Biochemist: The target is an MGMT family protein from Pseudomonas sp., with this sequence: MTEHPTACDDPPHPSPAEIRRTALYLTLHQVPQGKVVSYGELAAMAGLGRAARWVGRLLSQLPHDTTLPWHRVLGAGGRISLPAGTASGDEQRARLRAEGVTVSNNRVDIRRHGWRPIEHSG

The starting antibody Fv is: VH: QVQLVQSGAEVVKPGASVKVSCKASGYTDDSTEFHWVRQAPGQGLEWIGSIDYGKGETNYAQKFQGRATLTVDTSISTAYMELSRLRSDDTAVYYCTRIHYLPGEIEEVWGKGTTVTVSS VL: DIVMTQTPLSLSVTPGQPASISCKSSQSLVDEDGFTFLSWYLQKPGQSPQSLIYKVSSRSSGVPDRFSGSGSGTDFTLKISRVEAEDVGVYYCGQLNLYPPTFGSGTKVEIK

This is the structural model for those sequences.
């Protein structure tokens, strides 16, 4: 009987920042194709409380080759802040349109395309 | 490009208050911060405080806690700074800045400044 | 508070020559997510500051490619590969993400 030392084999404990970041990424990854959320909604869904600004800061750091669906994150009221004619702004609009999302006047209709996940207890 | 339009110059007496406005010329969302920074004559830049546009959460430099009040009016895309109990050493140019966090980038724009002169 | 120390405090440059400005912070500017939000600003005579560089090395929109930023941790550098007459003014480094935000004291650049 020999195996015992769990301290050497224990996974590292995530810091509070790592927990927040992971929760945000998992929540963002769950936003379905053809649906959109605001920065504030994403923060609330990830359990970040008043962290809409922090969501924006984190997304601003994403590498250009990220697989996270950043294009589904919009301003309040479904507004697209990235300017048309920029690489990122054109990419966001193209990806949304490819998912069947209508983009008009820098806005998405959040009544049609807003994501309202069903909350499951337990 | 977004522009910030600040209210005009103010001359006020010691003990008074001043409220400076900063209107963004474009769309502003909840991924936006406004910061207020002042520059006394011949001096560098001194941070006063910040406010997040969405929920209106504020932070203040300790020096300004209790004297500065930052607010936003989202209906007209305008940030405000009110500074009370003014003293002669509050004479400065007051700048607003807008930091807009976007996927893959950050956009930071400065207003042209509002000169506040505290004179007896 | 994080102290931002700029050197030199002033710099006289012959047009067409390079310029380099150092900014050193009293502690690491790396945030809890591993990112660094160090910015450079130019305040031309009689004007407000304008953003040149954000996130250490990213040029703000409209900023010529003769401006470049580099560095990590506590040591940062702004370089101008060829100084032009329009580059005259006071350069500031600043960090706006580790509370409270703080700025360097400035580097005055002038043409000789």
């Amino acid at each position: 009987m020999t195996e015992h030392p769990t301290a050497c084999d224990d996974p590292p404990h995530p810091s509070p920042a790592e927990i927040r970041r992971t929760a945000l990424y998992l929540t963002l990854h769950q936003v379905p194709q053809g649906k959109v959320v605001s920065y504030g909604e994403l923060a609330a869904m990830a359990g970040l409380g008043r962290a809409a600004r922090w969501v924006g800061r984190l997304l601003s750091q994403l590498p250009h080759d990220t697989t996270l669906p950043w294009h589904r994150v919009l301003g309040a009221g479904g507004r697209i802040s990235l300017p048309a004619g920029t690489a990122s702004g054109d990419e966001q609009r193209a990806r949304l349109r490819a998912e069947g999302v209508t983009v008009s006047n820098n806005r998405v209709d959040i009544r049609r395309h807003g994501w309202r996940p069903i909350e499951h207890s337990g | 490009q977004v522009q910030l339009v600040q209210s005009g110059a103010e001359v006020v007496k010691p003990g008074a208050s001043v409220k400076v406005s900063c209107k963004a010329s474009g769309y502003t969302d909840d991924s936006t911060e406004f910061h207020w920074v002042r520059q006394a004559p011949g001096q560098g830049l001194e941070w006063i405080g910040s406010i997040d546009y969405g929920k209106g959460e504020t932070n203040y430099a300790q020096k300004f806690q209790g004297r500065a009040t930052l607010t936003v009016d989202t209906s007209i895309s305008t940030a405000y700074m009110e500074l009370s109990r003014l003293r002669s050493d509050d004479t400065a140019v007051y700048y607003c800045t807008r930091i807009h966090y976007l996927p893959g980038e950050i956009e930071e724009v400065w207003g042209k400044g509002t000169t506040v002169t505290v004179s007896s | 508070d994080i102290v931002m120390t700029q050197t030199p405090l002033s710099l006289s440059v012959t047009p067409g020559q390079p310029a380099s400005i150092s900014c050193k912070s009293s502690q690491s500017l790396v945030d809890e997510d591993g990112f660094t939000f160090l910015s450079w600003y130019l305040q031309k005579p009689g004007q407000s500051p304008q953003s040149l560089i954000y996130k250490v090395s990213s040029r703000s929109s409209g900023v010529p490619d003769r401006f470049s930023g580099s560095g990590s941790g506590t040591d940062f550098t702004l370089k101008i590969s060829r100084v032009e007459a329009e580059d005259v003014g006071v350069y500031y480094c600043g960090q706006l993400n580790l509370y409270p935000p703080t700025f360097g004291s400035g580097t005055k650049v002038e043409i000789k």

Structural biologist: All the structures and binding outcomes here are computed predictions, and none has been measured.

Biochemist: Numbering sequentially along each chain, the first mutant has heavy-chain S to N at position 31 and light-chain D to E at position 33. In CDR-H1, S31 touches target Y39; in CDR-L1, D33 salt-bridges target R21 and hydrogen-bonds to W54. Does the pair make the association less stable?

Structural biologist: No, it is predicted to be far more stable, so this becomes the running best. N31 touches target A52 as well as Y39, while E33 meets A17, salt-bridges R20 and makes a backbone hydrogen bond with R21. Longer reach may help, but this mutant cannot divide the credit.

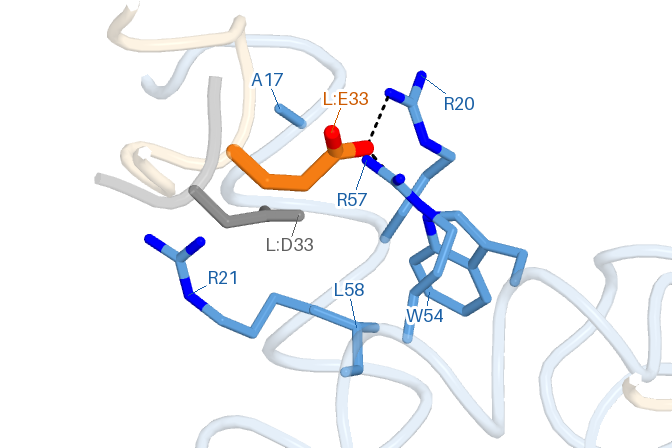
Light-chain D to E at position 33 near target A17, R20, R21 and W54, with the old side chain gray, the new one orange and target residues blue. Each close-up shows one of several predicted models, with close polar atoms joined by dashes; only those that persist from model to model count as bonds in the text.

Biochemist: Heavy-chain Y101, in CDR-H3, lies against target R53, G56 and R57 on a helix. How does Y to E at position 101 affect recognition?

Structural biologist: Predicted recognition suffers badly. E101 cannot be placed reliably, so its contacts are unknown. An acid might seem suited to two arginines, but it probably cannot replace the ring's broad surface.

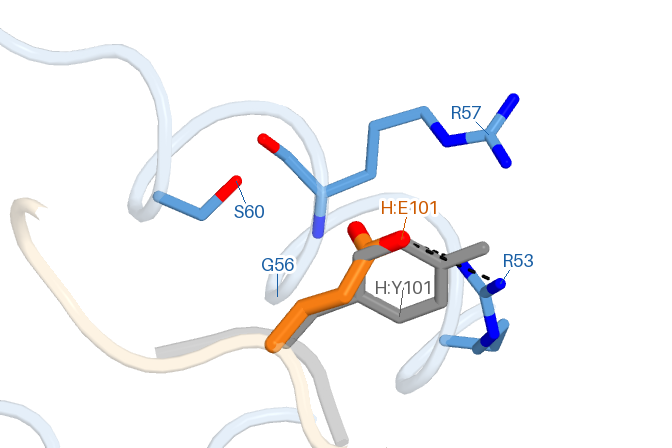
Heavy-chain Y to E at position 101, with target R53, G56 and R57.

Biochemist: Light-chain D31 salt-bridges target R57, and E33 contacts A17, R20 and R21. Do D to L at position 31 and E to D at position 33 together make the binder stick better?

Structural biologist: No, predicted binding is much worse. L31 finds no stable partner, D33 switches to R57, and heavy-chain D52 loses target R53. Removing an acid from this arginine-rich patch may be costly, though both substitutions could contribute.

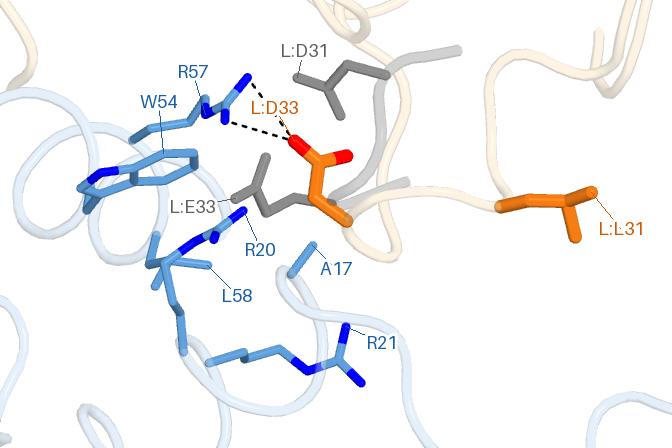
Light-chain D to L at position 31 and E to D at position 33, with target R20, R21 and R57.

Biochemist: Heavy-chain N31 touches target Y39 and A52. Will the target be bound less tightly after N to D at position 31?

Structural biologist: Yes, far less tightly in the prediction. D31 keeps Y39, but both it and heavy-chain D30 lose A52. The shape hardly changes, so this spot probably prefers a neutral amide to another charge in an already acidic loop.

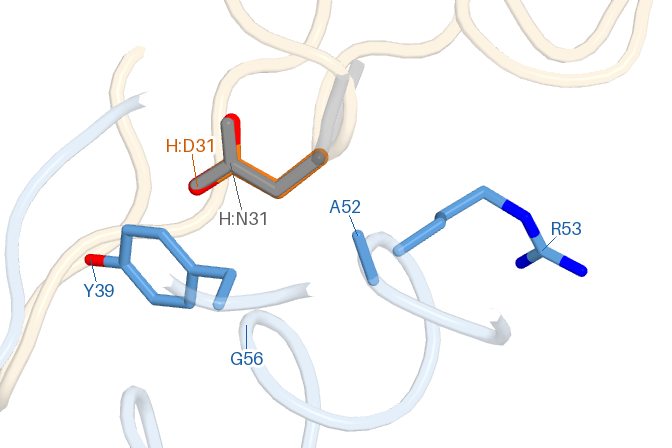
Heavy-chain N to D at position 31, with target Y39 and A52.

Biochemist: Now take heavy-chain Y to A at position 101 and I to V at position 106. Y101 covers target R53, G56 and R57, and I106 touches S60. Is the association less stable?

Structural biologist: Yes, it is computed to be much less stable. A101 retains only G56 and R57, and V106 just grazes S60. Both remove packing surface, and either could account for the loss.

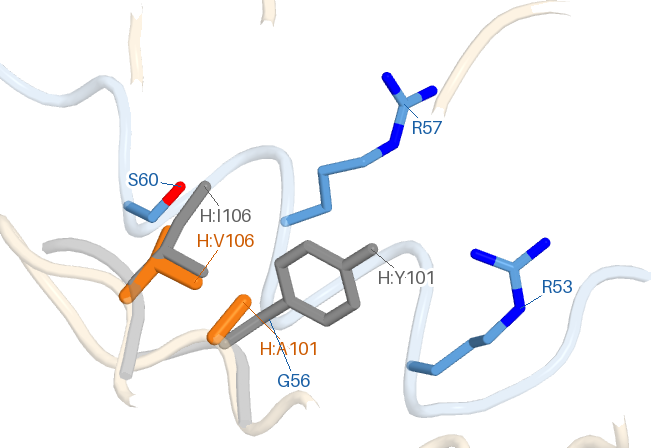
Heavy-chain Y to A at position 101 and I to V at position 106, with target R53, G56, R57 and S60.

Biochemist: Light-chain F35 rests on target L58 and Q61. What does F to L at position 35 do to recognition?

Structural biologist: It looks essentially the same in the prediction, so the running best keeps F35. L35 touches only Q61, while heavy-chain E105 picks up target L82. A ring seems dispensable here.

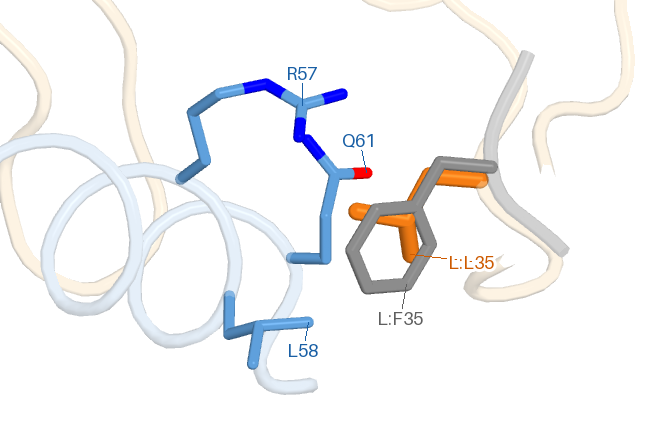
Light-chain F to L at position 35, with target L58 and Q61.

Biochemist: Heavy-chain E33, in CDR-H1, lies against target R53 and salt-bridges it. Does E to D at position 33 make the binder stick better?

Structural biologist: Yes, predicted binding improves, and this is the new running best. D33 keeps both interactions. Elsewhere on the heavy chain, E105 gains target L82, but D30 loses A52, P103 loses L82 and D52 loses its salt bridge to R53. The contacts don't explain the gain; perhaps a shorter acid gives up less flexibility on pairing.

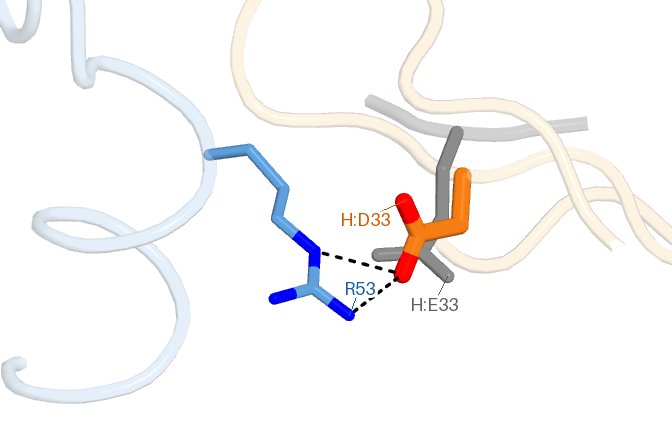
Heavy-chain E to D at position 33, with target R53.

Biochemist: Heavy-chain D30 now only brushes target A52 and R53. Will the target be held less tightly after D to I at position 30?

Structural biologist: Yes, much less tightly, by prediction. Yet I30 settles against A52, and heavy-chain L102 and P103 gain target S81 and L82, respectively. Added contacts evidently aren't enough. The aspartate may attract nearby R53 or help shape its own loop.

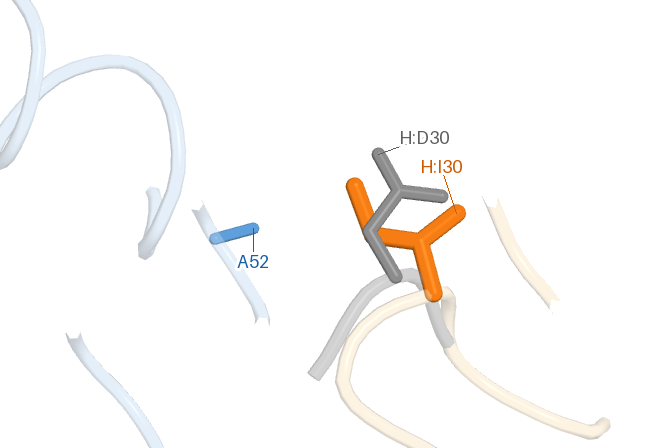
Heavy-chain D to I at position 30, with target A52.

Biochemist: Heavy-chain K55, in CDR-H2, touches R50 in a target loop. Does K to Y at position 55 destabilise the association?

Structural biologist: Yes, the modelled association is less stable. Y55 still touches R50, and heavy-chain D30 regains target A52. Removing a positive charge beside arginine sounds helpful, and the contacts leave the decline unexplained.

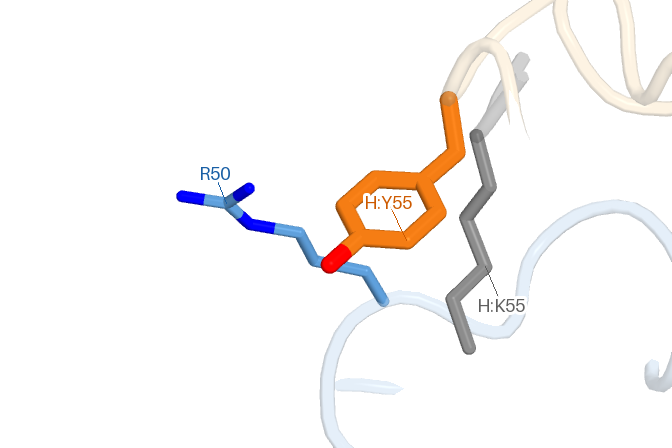
Heavy-chain K to Y at position 55, with target R50.

Biochemist: Back at heavy-chain Y101, over target R53, G56 and R57, how does Y to L at position 101 affect recognition?

Structural biologist: Predicted recognition suffers greatly. L101 touches all three residues, and light-chain K55 gains target Q61. Hydrophobic contact alone therefore seems insufficient; a flat ring probably lies better over glycine and against the arginines.

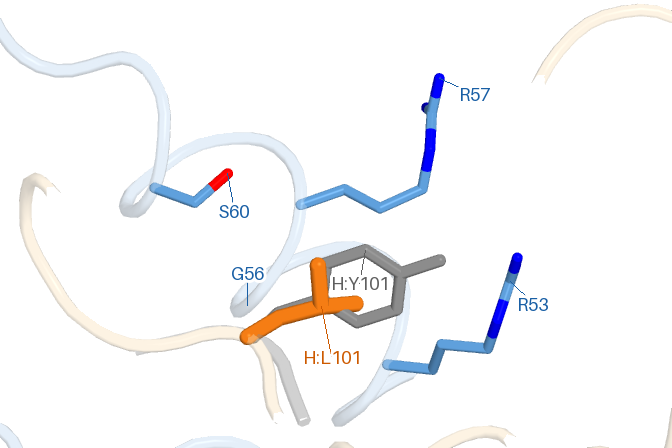
Heavy-chain Y to L at position 101, with target R53, G56 and R57.

Biochemist: Heavy-chain G104, in CDR-H3, makes a backbone-to-backbone hydrogen bond with target L59. Does G to F at position 104 make the binder stick better?

Structural biologist: Yes, binding is predicted to improve, and the running best takes F104. The hydrogen bond survives, and the ring nestles against target W70 and loop residues L62, P63, H64 and T66. Heavy-chain P103 also regains target L82. The ring probably fills space that glycine leaves empty.

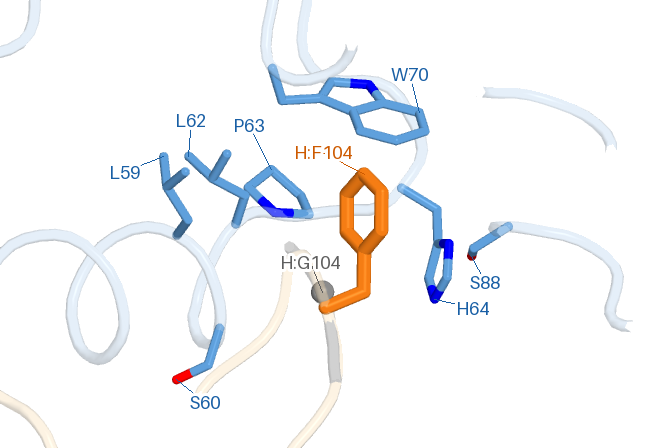
Heavy-chain G to F at position 104, with target L59, L62, P63, H64 and W70.

Biochemist: Heavy-chain Y101 still sits on target R53, G56 and R57. Will the target be bound less tightly after Y to W at position 101?

Structural biologist: No, about equally tightly in the prediction, so Y101 stays. W101 covers G56 and R57 without R53, and heavy-chain P103 gains target L59. A large aromatic face seems to matter more than tyrosine's hydroxyl.

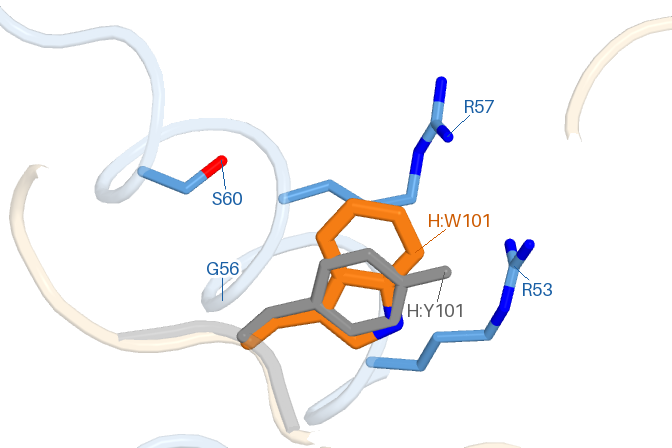
Heavy-chain Y to W at position 101, with target R53, G56 and R57.

Biochemist: Consider heavy-chain D to P at position 52 with Y to H at position 101. Both old residues touch target R53, and Y101 also meets G56 and R57. Is the association less stable?

Structural biologist: Yes, far less stable, as modelled. P52 still touches R53, while H101 keeps G56 and R57 and hydrogen-bonds to S60. Proline removes a charge and constrains CDR-H2, and histidine offers a smaller, more polar ring. Either could be responsible.

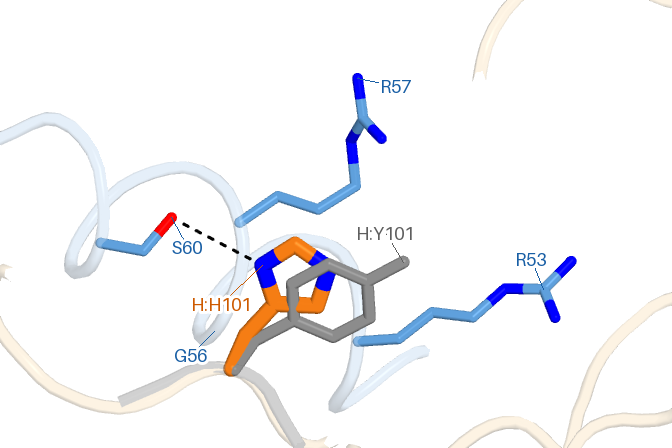
Heavy-chain Y to H at position 101, with target R53, G56, R57 and S60.

Biochemist: Light-chain E33 now touches target A17 and W54, hydrogen-bonds to W54 and salt-bridges R20 and R57. How does E to D at position 33, on its own, affect recognition?

Structural biologist: Predicted recognition is essentially unchanged, and E33 stays. D33 lies against R21 and salt-bridges it instead, so either acid apparently finds an arginine. This hints that heavy-chain N31 drives the first mutant's gain and light-chain L31 the third's loss, although the background now differs.

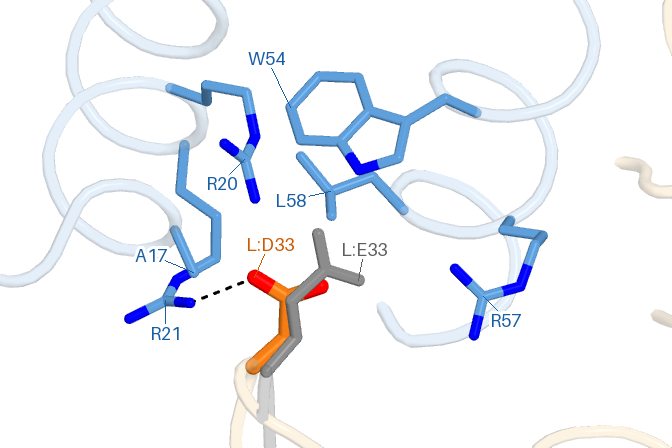
Light-chain E to D at position 33, with target A17, R20, R21, W54 and R57.

Biochemist: Light-chain N97, in CDR-L3, hydrogen-bonds to target R57. Does N to Y at position 97 make the binder stick better?

Structural biologist: No, predicted binding stays roughly where it is, so N97 remains. Y97 bonds to R57 through the backbone, and heavy-chain L102 gains target S81. The ring finds no packing of its own, which may be why it adds nothing.

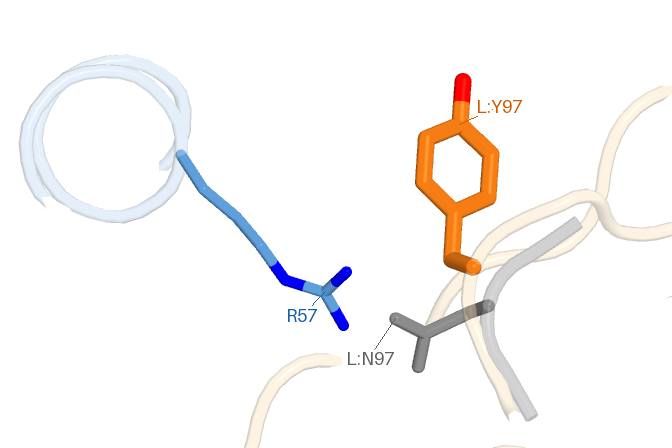
Light-chain N to Y at position 97, with target R57.

Biochemist: Heavy-chain F104 bonds to target L59 through the backbone and touches L62, P63, H64, T66 and W70. Will the target be held less tightly after F to Y at position 104?

Structural biologist: No, the predicted grip is about equal, so F104 stays. Y104 loses T66 but adds hydrogen bonds to W70 and the backbone of P63. These may merely repay the cost of taking its hydroxyl out of water.

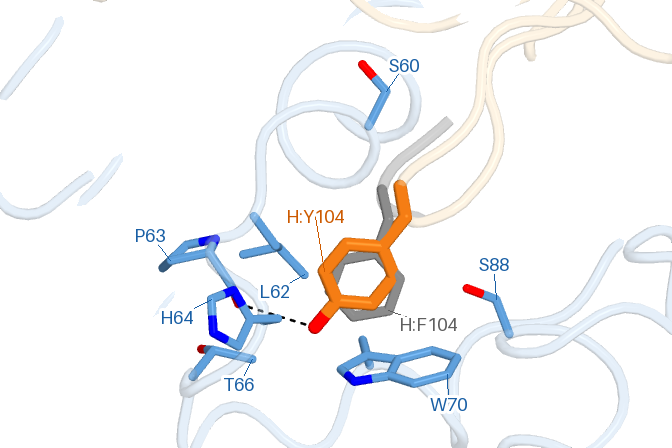
Heavy-chain F to Y at position 104, with target P63, H64, T66 and W70.

Biochemist: Which design is best overall?

Structural biologist: The one with heavy-chain N31, D33 and F104 and light-chain E33. It is predicted to bind far better than the start, with a confidently modelled interface. Its sequence is: VH: QVQLVQSGAEVVKPGASVKVSCKASGYTDDNTDFHWVRQAPGQGLEWIGSIDYGKGETNYAQKFQGRATLTVDTSISTAYMELSRLRSDDTAVYYCTRIHYLPFEIEEVWGKGTTVTVSS VL: DIVMTQTPLSLSVTPGQPASISCKSSQSLVDEEGFTFLSWYLQKPGQSPQSLIYKVSSRSSGVPDRFSGSGSGTDFTLKISRVEAEDVGVYYCGQLNLYPPTFGSGTKVEIK

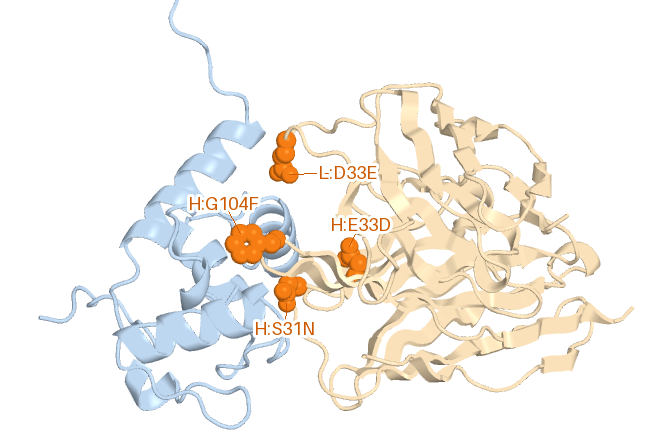
The whole final complex, with the target pale blue, the binder pale orange and side chains that differ from the start as orange spheres.

Biochemist: What does this target want from a binder?

Structural biologist: The predictions favor two large aromatics in CDR-H3: Y or W at heavy-chain position 101, over target G56 and R57, and F or Y at 104, beside target L62, P63, H64 and W70. They also favor well-placed acids facing the arginines: heavy-chain D33 at R53, probably light-chain D31 at R57, and either acid at light-chain position 33. Against target Y39 and A52, they prefer neutral N at heavy-chain position 31. Light-chain positions 35 and 97 look more tolerant.

On the heavy chain, they argue against acidic or aliphatic side chains at 101, D at 31, I at 30 and Y at 55. A nearby arginine does not make every acid welcome, and extra contacts alone do not guarantee better predicted binding.